# A minibinder on the helices and exposed strand of programmed cell death protein 6

The binder covers a largely hydrophobic surface of programmed cell death protein 6, formed by several helices beside a short β-strand. Its own third strand pairs with that strand, while its helix lies across the target's helices. All structures and effects on binding described here are computed, and none has been tested experimentally.

Target sequence: MAAYSYRPGPGAGPGPAAGAALPDQSFLWNVFQRVDKDRSGVISDTELQQALSNGTWTPFNPVTVRSIISMFDRENKAGVNFSEFTGVWKYITDWQNVFRTYDRDNSGMIDKNELKQALSGFGYRLSDQFHDILIRKFDRQGRGQIAFDDFIQGCIVLQRLTDIFRRYDTDQDGWIQVSYEQYLSMVFSIV

Starting binder: GETIRPILRDGYLDIEVTLSDEESGRSRRWRMRINLPSDLTDDEIEETREKGVEFLYFVAVYEFQ

Below, residues numbered up to 65 belong to the binder, and those above 120 to the target. Each variant is made from, and compared with, the best design so far, called the parent.

## The helix and the nearby loop

The first variant combines R31L and Y62L. Arg31 pairs its backbone with target Gly174 and Ile176 and rests on Trp175, while Tyr62 touches Leu158 and Thr162 and hydrogen-bonds to Gln159. The modelled interface improves, and both substitutions are kept. Leu31 preserves the strand contacts, and Leu62 exchanges Gln159 for Tyr124. A compact hydrophobic side chain may suit that patch, though either substitution could be responsible.

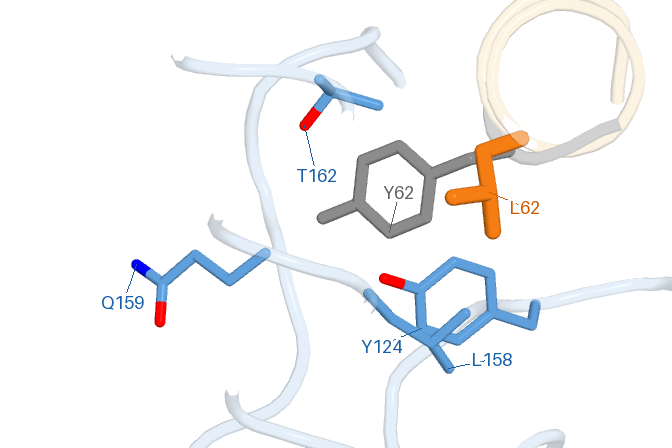
Y62L, with the old side chain in gray, the new one in orange, and target Tyr124, Leu158, Gln159 and Thr162 in blue. Dashes in these pictures mark polar contacts in a single prediction; the description keeps to bonds found in a majority of the models.

V59S replaces a helix valine lying against target Leu161 and Phe165. Predicted affinity rises, making this the new parent. Ser59 touches only Phe165, but elsewhere Ile34 gains Val178 and Lys51 gains Tyr183. The smaller side chain perhaps lets the helix settle more comfortably.

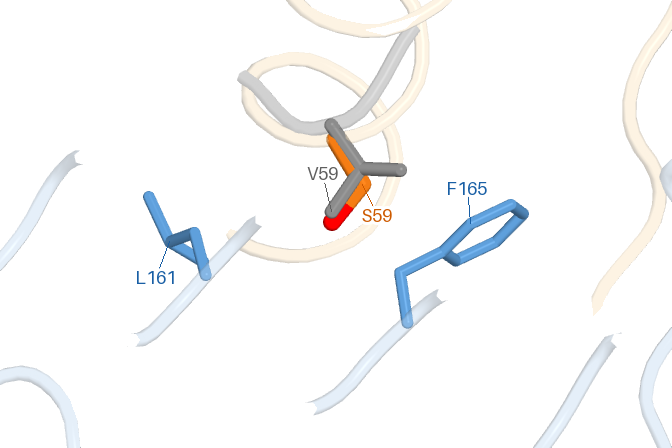
V59S beside target Leu161 and Phe165.

E2N alters a residue with no steady target contact, and the accompanying E54Q alters one that forms a salt bridge with Lys137. This variant is expected to be a weaker binder. Asn2 still has no regular partner, while Gln54 hydrogen-bonds to Lys137, so lost charge pairing is the likeliest cause.

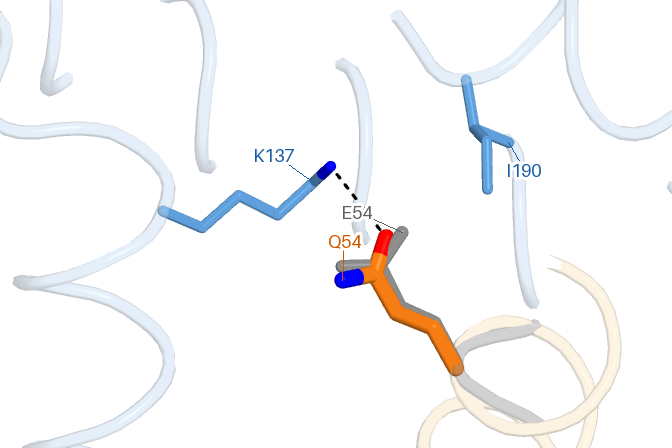
E54Q with target Lys137 and Ile190.

Next come R29K and P37Y. Arg29 only grazes target Asp173 and Gly174, and Pro37, in the loop after the third strand, sits against Tyr180. The modelled interface deteriorates sharply. No reliable bound arrangement emerges, leaving no new contacts to interpret.

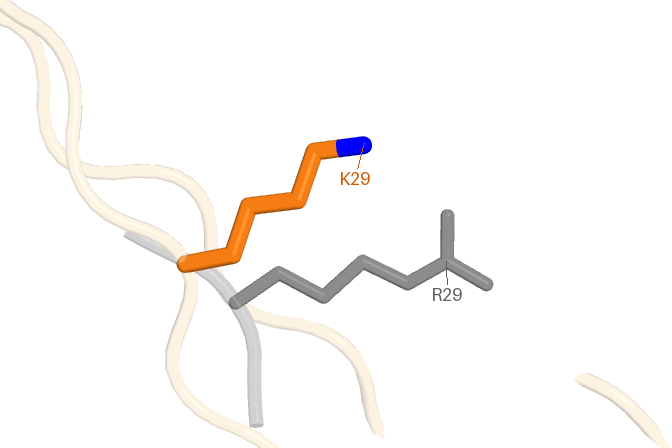
R29K overlaid on the parent's pose, with no target residue near enough to draw.

F55M and Q65L change the middle of the helix and the binder's tail. Phe55 contacts target Leu161, Ile164 and Met186, while Gln65 touches Tyr124 and hydrogen-bonds to the Arg125 backbone. Predicted affinity falls steeply. Met55 keeps Met186 but shifts to Tyr183 and Ile190, and Leu65 meets Arg125 and Leu126 without the hydrogen bond. Both the missing ring and the missing bond may matter.

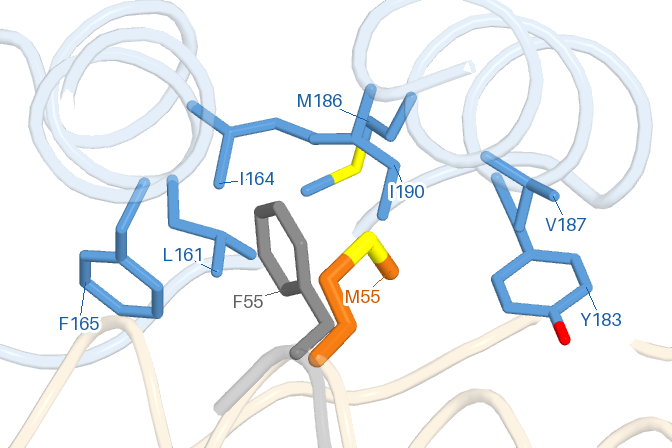
F55M among target Leu161, Ile164, Phe165, Tyr183, Met186, Val187 and Ile190.

## Around target Tyr180 and the paired strand

P37Y is now tried alone, again replacing the proline against Tyr180. The result is expected to be a much weaker binder, and it cannot be placed confidently on the target. This substitution is therefore enough to account for the earlier result with R29K. Proline may hold the loop in shape, or tyrosine may be too large.

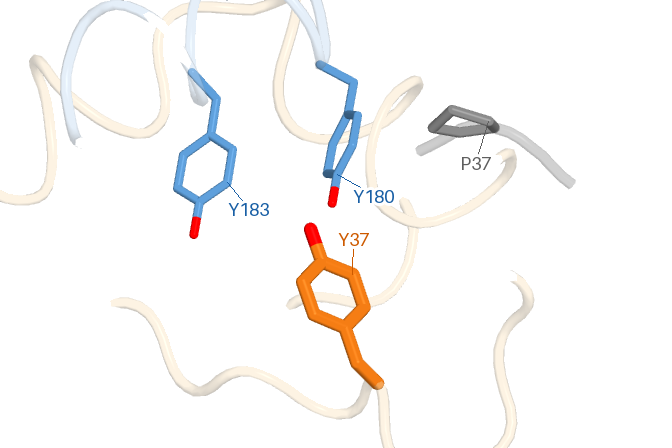
P37Y overlaid on the parent's pose, near target Tyr180 and Tyr183.

L40F changes another loop residue that leans on Tyr180. The modelled interface deteriorates. Phe40 still reaches Tyr180, but Ile34 loses Val178, and Lys51 loses Tyr183 and Val187, suggesting that the ring nudges its neighbours out of place.

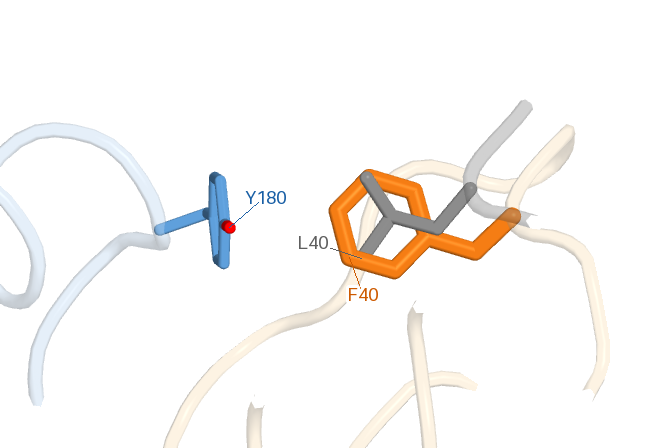
L40F against target Tyr180.

R33D reverses the charge of a strand residue that touches target Gln177 and pairs with the backbone of Ile176 and Val178. Predicted affinity falls. Asp33 keeps these contacts and adds a hydrogen bond to Trp175, but Asn35 loses its bond to Gln177. The new bond apparently does not repay what is lost.

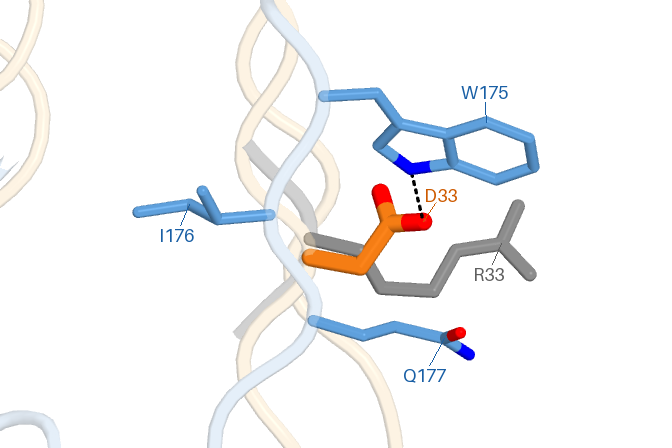
R33D opposite target Trp175, Ile176 and Gln177.

In the variant with W30Q and P37F, the outgoing tryptophan touches target Phe165 and Gly174, and the proline touches Tyr180. Predicted affinity falls far below the parent's, and the binder's position becomes uncertain. A second aromatic residue at position 37 fits the tyrosine result, though the effect of W30Q cannot be separated.

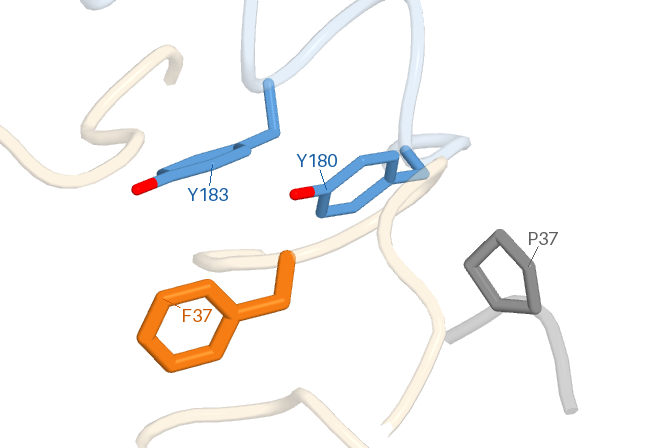
P37F overlaid on the parent's pose, near target Tyr180 and Tyr183.

## The central hydrophobic patch and its rim

F55V shortens the side chain that spans target Leu161, Ile164 and Met186. The modelled interface deteriorates. Val55 reaches only Met186. Like methionine, it gives up Leu161 and Ile164, which suggests that the phenylalanine ring is well shaped to bridge this patch.

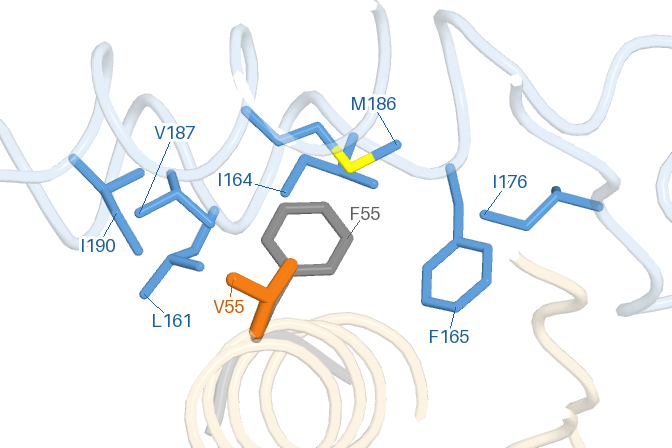
F55V among target Leu161, Ile164, Phe165, Ile176, Met186, Val187 and Ile190.

Q65M replaces the terminal glutamine, which lies against target Tyr124 and Arg125 and bonds to the latter's backbone. A weaker binder is expected. Met65 retains only Tyr124. Neither methionine nor leucine has glutamine's amide, so the polar contact probably contributes.

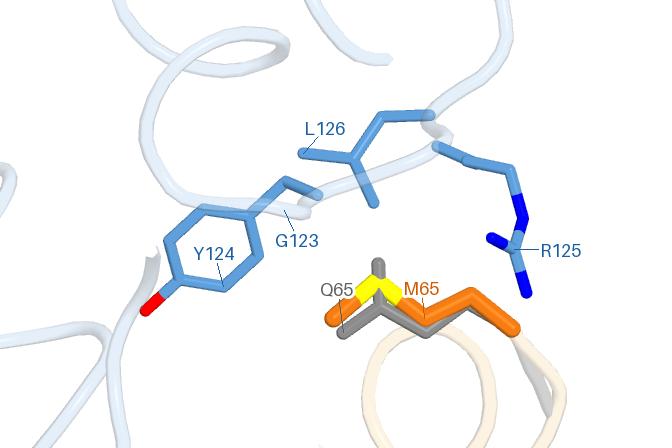
Q65M beside target Gly123, Tyr124, Arg125 and Leu126.

L31I is paired with E63L. Leu31 rests on target Trp175 within the strand pairing, while Glu63 touches Phe165 and forms a salt bridge with Arg166. Predicted affinity falls. Ile31 makes the same contacts as before, and Leu63 adds Thr162 but cannot pair with the arginine's charge, the more likely source of the loss.

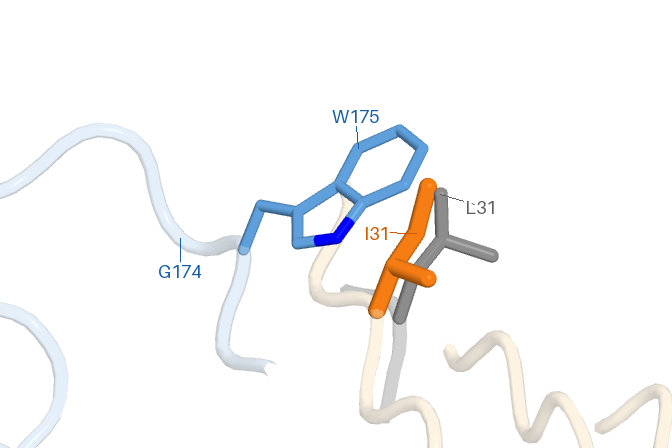
L31I next to target Gly174 and Trp175.

R33K and K51S alter the strand arginine on target Gln177 and the helix lysine on Tyr183 and Val187. Together they make the modelled interface deteriorate. Lys33 preserves the strand contacts, whereas Ser51 trades its packing for hydrogen bonds to Tyr183. The long nonpolar stem of Lys51 may be useful, although both replacements of Arg33 have also accompanied a decline.

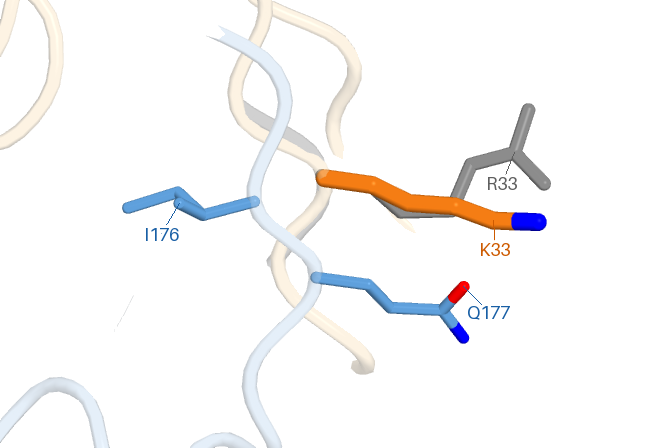
R33K opposite target Ile176 and Gln177.

## Near target Phe130 and Gln177

The next substitutions are N35D and F58M. Asn35 hydrogen-bonds to target Gln177 and pairs with the backbone of Val178 and Tyr180; Phe58 contacts Phe130, Ile133, Leu134, Lys137 and Leu161. This variant is expected to be a stronger binder and becomes the parent. Asp35 keeps the same bonds, Met58 retains Phe130, Ile133 and Leu161, and neighbouring Tyr57 gains Gln129 and a hydrogen bond to Ser127. Flexible methionine may let the helix seat better, but its effect is not isolated.

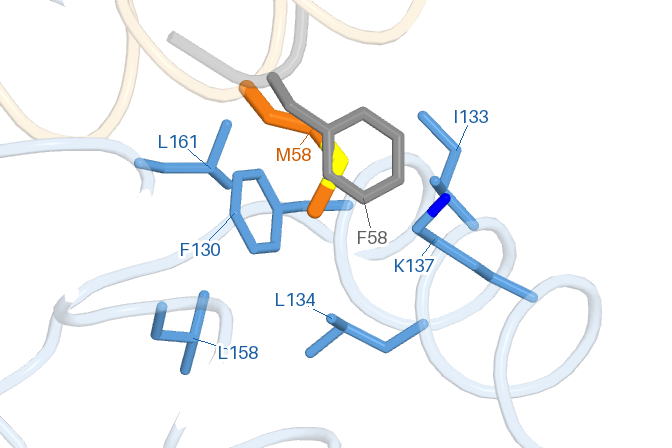
F58M among target Phe130, Ile133, Leu134, Lys137, Leu158 and Leu161.

M58W and E63Y replace that methionine on Phe130, Ile133 and Leu161, along with the glutamate paired with Arg166. The modelled interface deteriorates markedly. Trp58 reaches further, to Leu134 and Phe138 among others, and Tyr63 hydrogen-bonds to Arg166 and the Thr162 backbone. However, the salt bridge and the recent gains of Tyr57 disappear. The bulky rings may add local contacts at the expense of the overall fit.

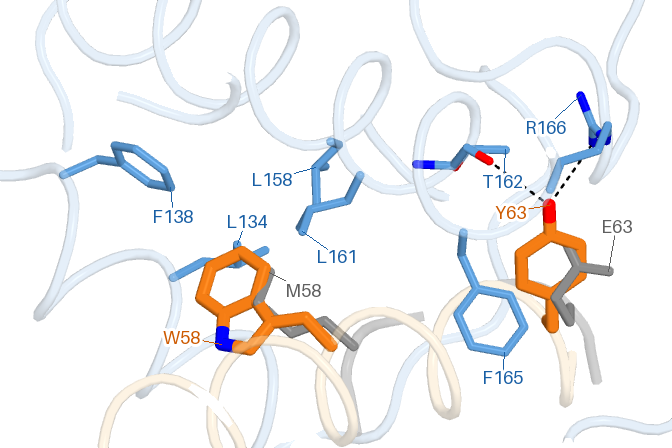
M58W and E63Y with target Leu134, Phe138, Leu158, Leu161, Thr162, Phe165 and Arg166.

D35L and L40I change the aspartate bonded to target Gln177 and the leucine on Tyr180. Predicted affinity is essentially unchanged, and the parent stays. Leu35 rests against Gln177 with its backbone pairing intact, and Ile40 still meets Tyr180. At position 35, the backbone seems to matter more than the side chain.

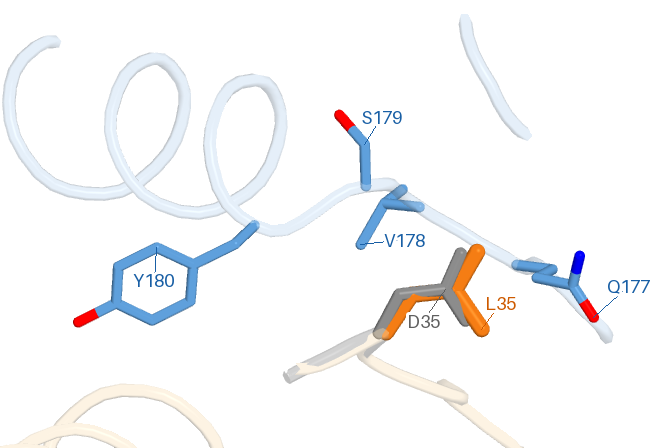
D35L along target Gln177, Val178, Ser179 and Tyr180.

## Facing target Tyr183

E47A and G52E alter two helix residues that only brush Tyr183. A far weaker binder is expected, and no dependable complex is obtained. Contacts cannot explain this, though a charged side chain may find no room where glycine sits.

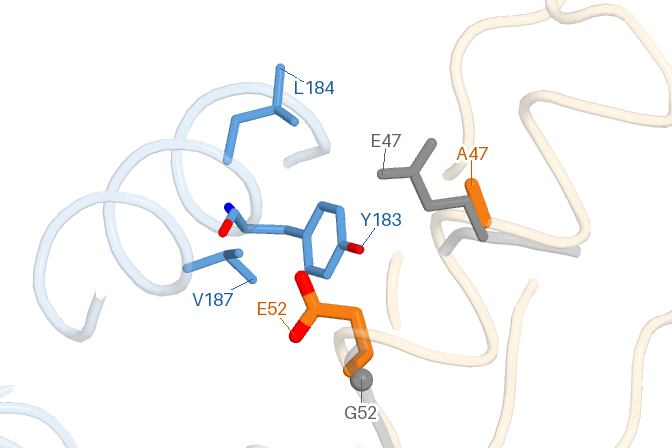
G52E and E47A overlaid on the parent's pose, near target Tyr183, Leu184 and Val187.

R29H comes with I34F. Arg29 lies at the fringe by target Asp173 and Gly174, while Ile34 nestles against Val178, Tyr180 and Tyr183. Predicted affinity falls sharply. His29 stays peripheral and Phe34 keeps the same partners, but Thr48 loses Tyr180. Crowding by the ring is plausible, although the contacts say little about why the drop is so large.

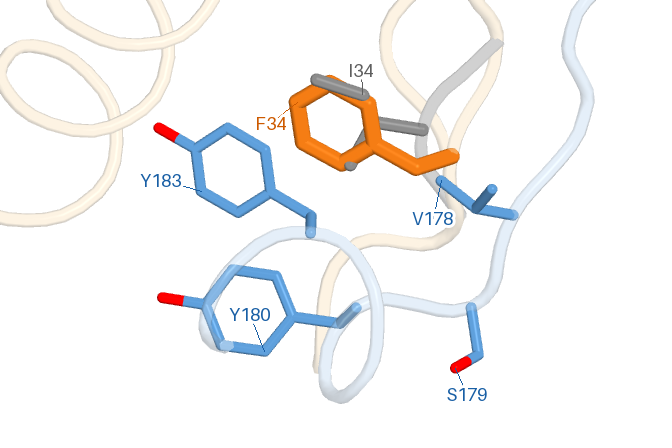
I34F with target Val178, Ser179, Tyr180 and Tyr183.

## The whole interface

The best design carries R31L, N35D, F58M, V59S and Y62L. Its interface is modelled with confidence, and it is expected to be a much stronger binder than the starting design.

Final binder: GETIRPILRDGYLDIEVTLSDEESGRSRRWLMRIDLPSDLTDDEIEETREKGVEFLYMSAVLEFQ

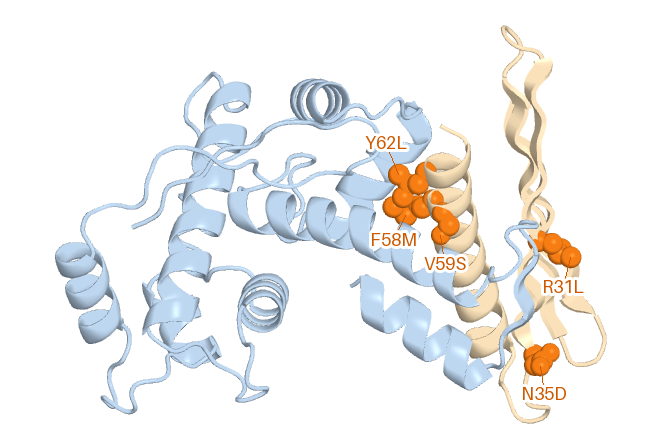
The final complex, with the target in pale blue, the binder in pale orange, and side chains that differ from the start as orange spheres.

The predictions favor a binder whose positions 31, 33 and 35 pair through their backbones with the target strand. Position 35 tolerates varied side chains, while arginine appears preferable at 33. Around target Tyr180, they favor Pro37 and aliphatic residues at 34 and 40; every variant with an aromatic ring at one of these positions fares worse.

On the helix, the favored combination is phenylalanine at 55, medium-sized hydrophobic residues at 58 and 62, and a small serine at 59, with Lys51 and Gly52 left in place. At the rim, it includes Glu54 and Glu63 opposite target Lys137 and Arg166, and Gln65 bonded to the Arg125 backbone. Several of these preferences rest on paired substitutions, but together they argue against adding bulk merely to touch more of the target, and against giving up the salt bridges at its edge.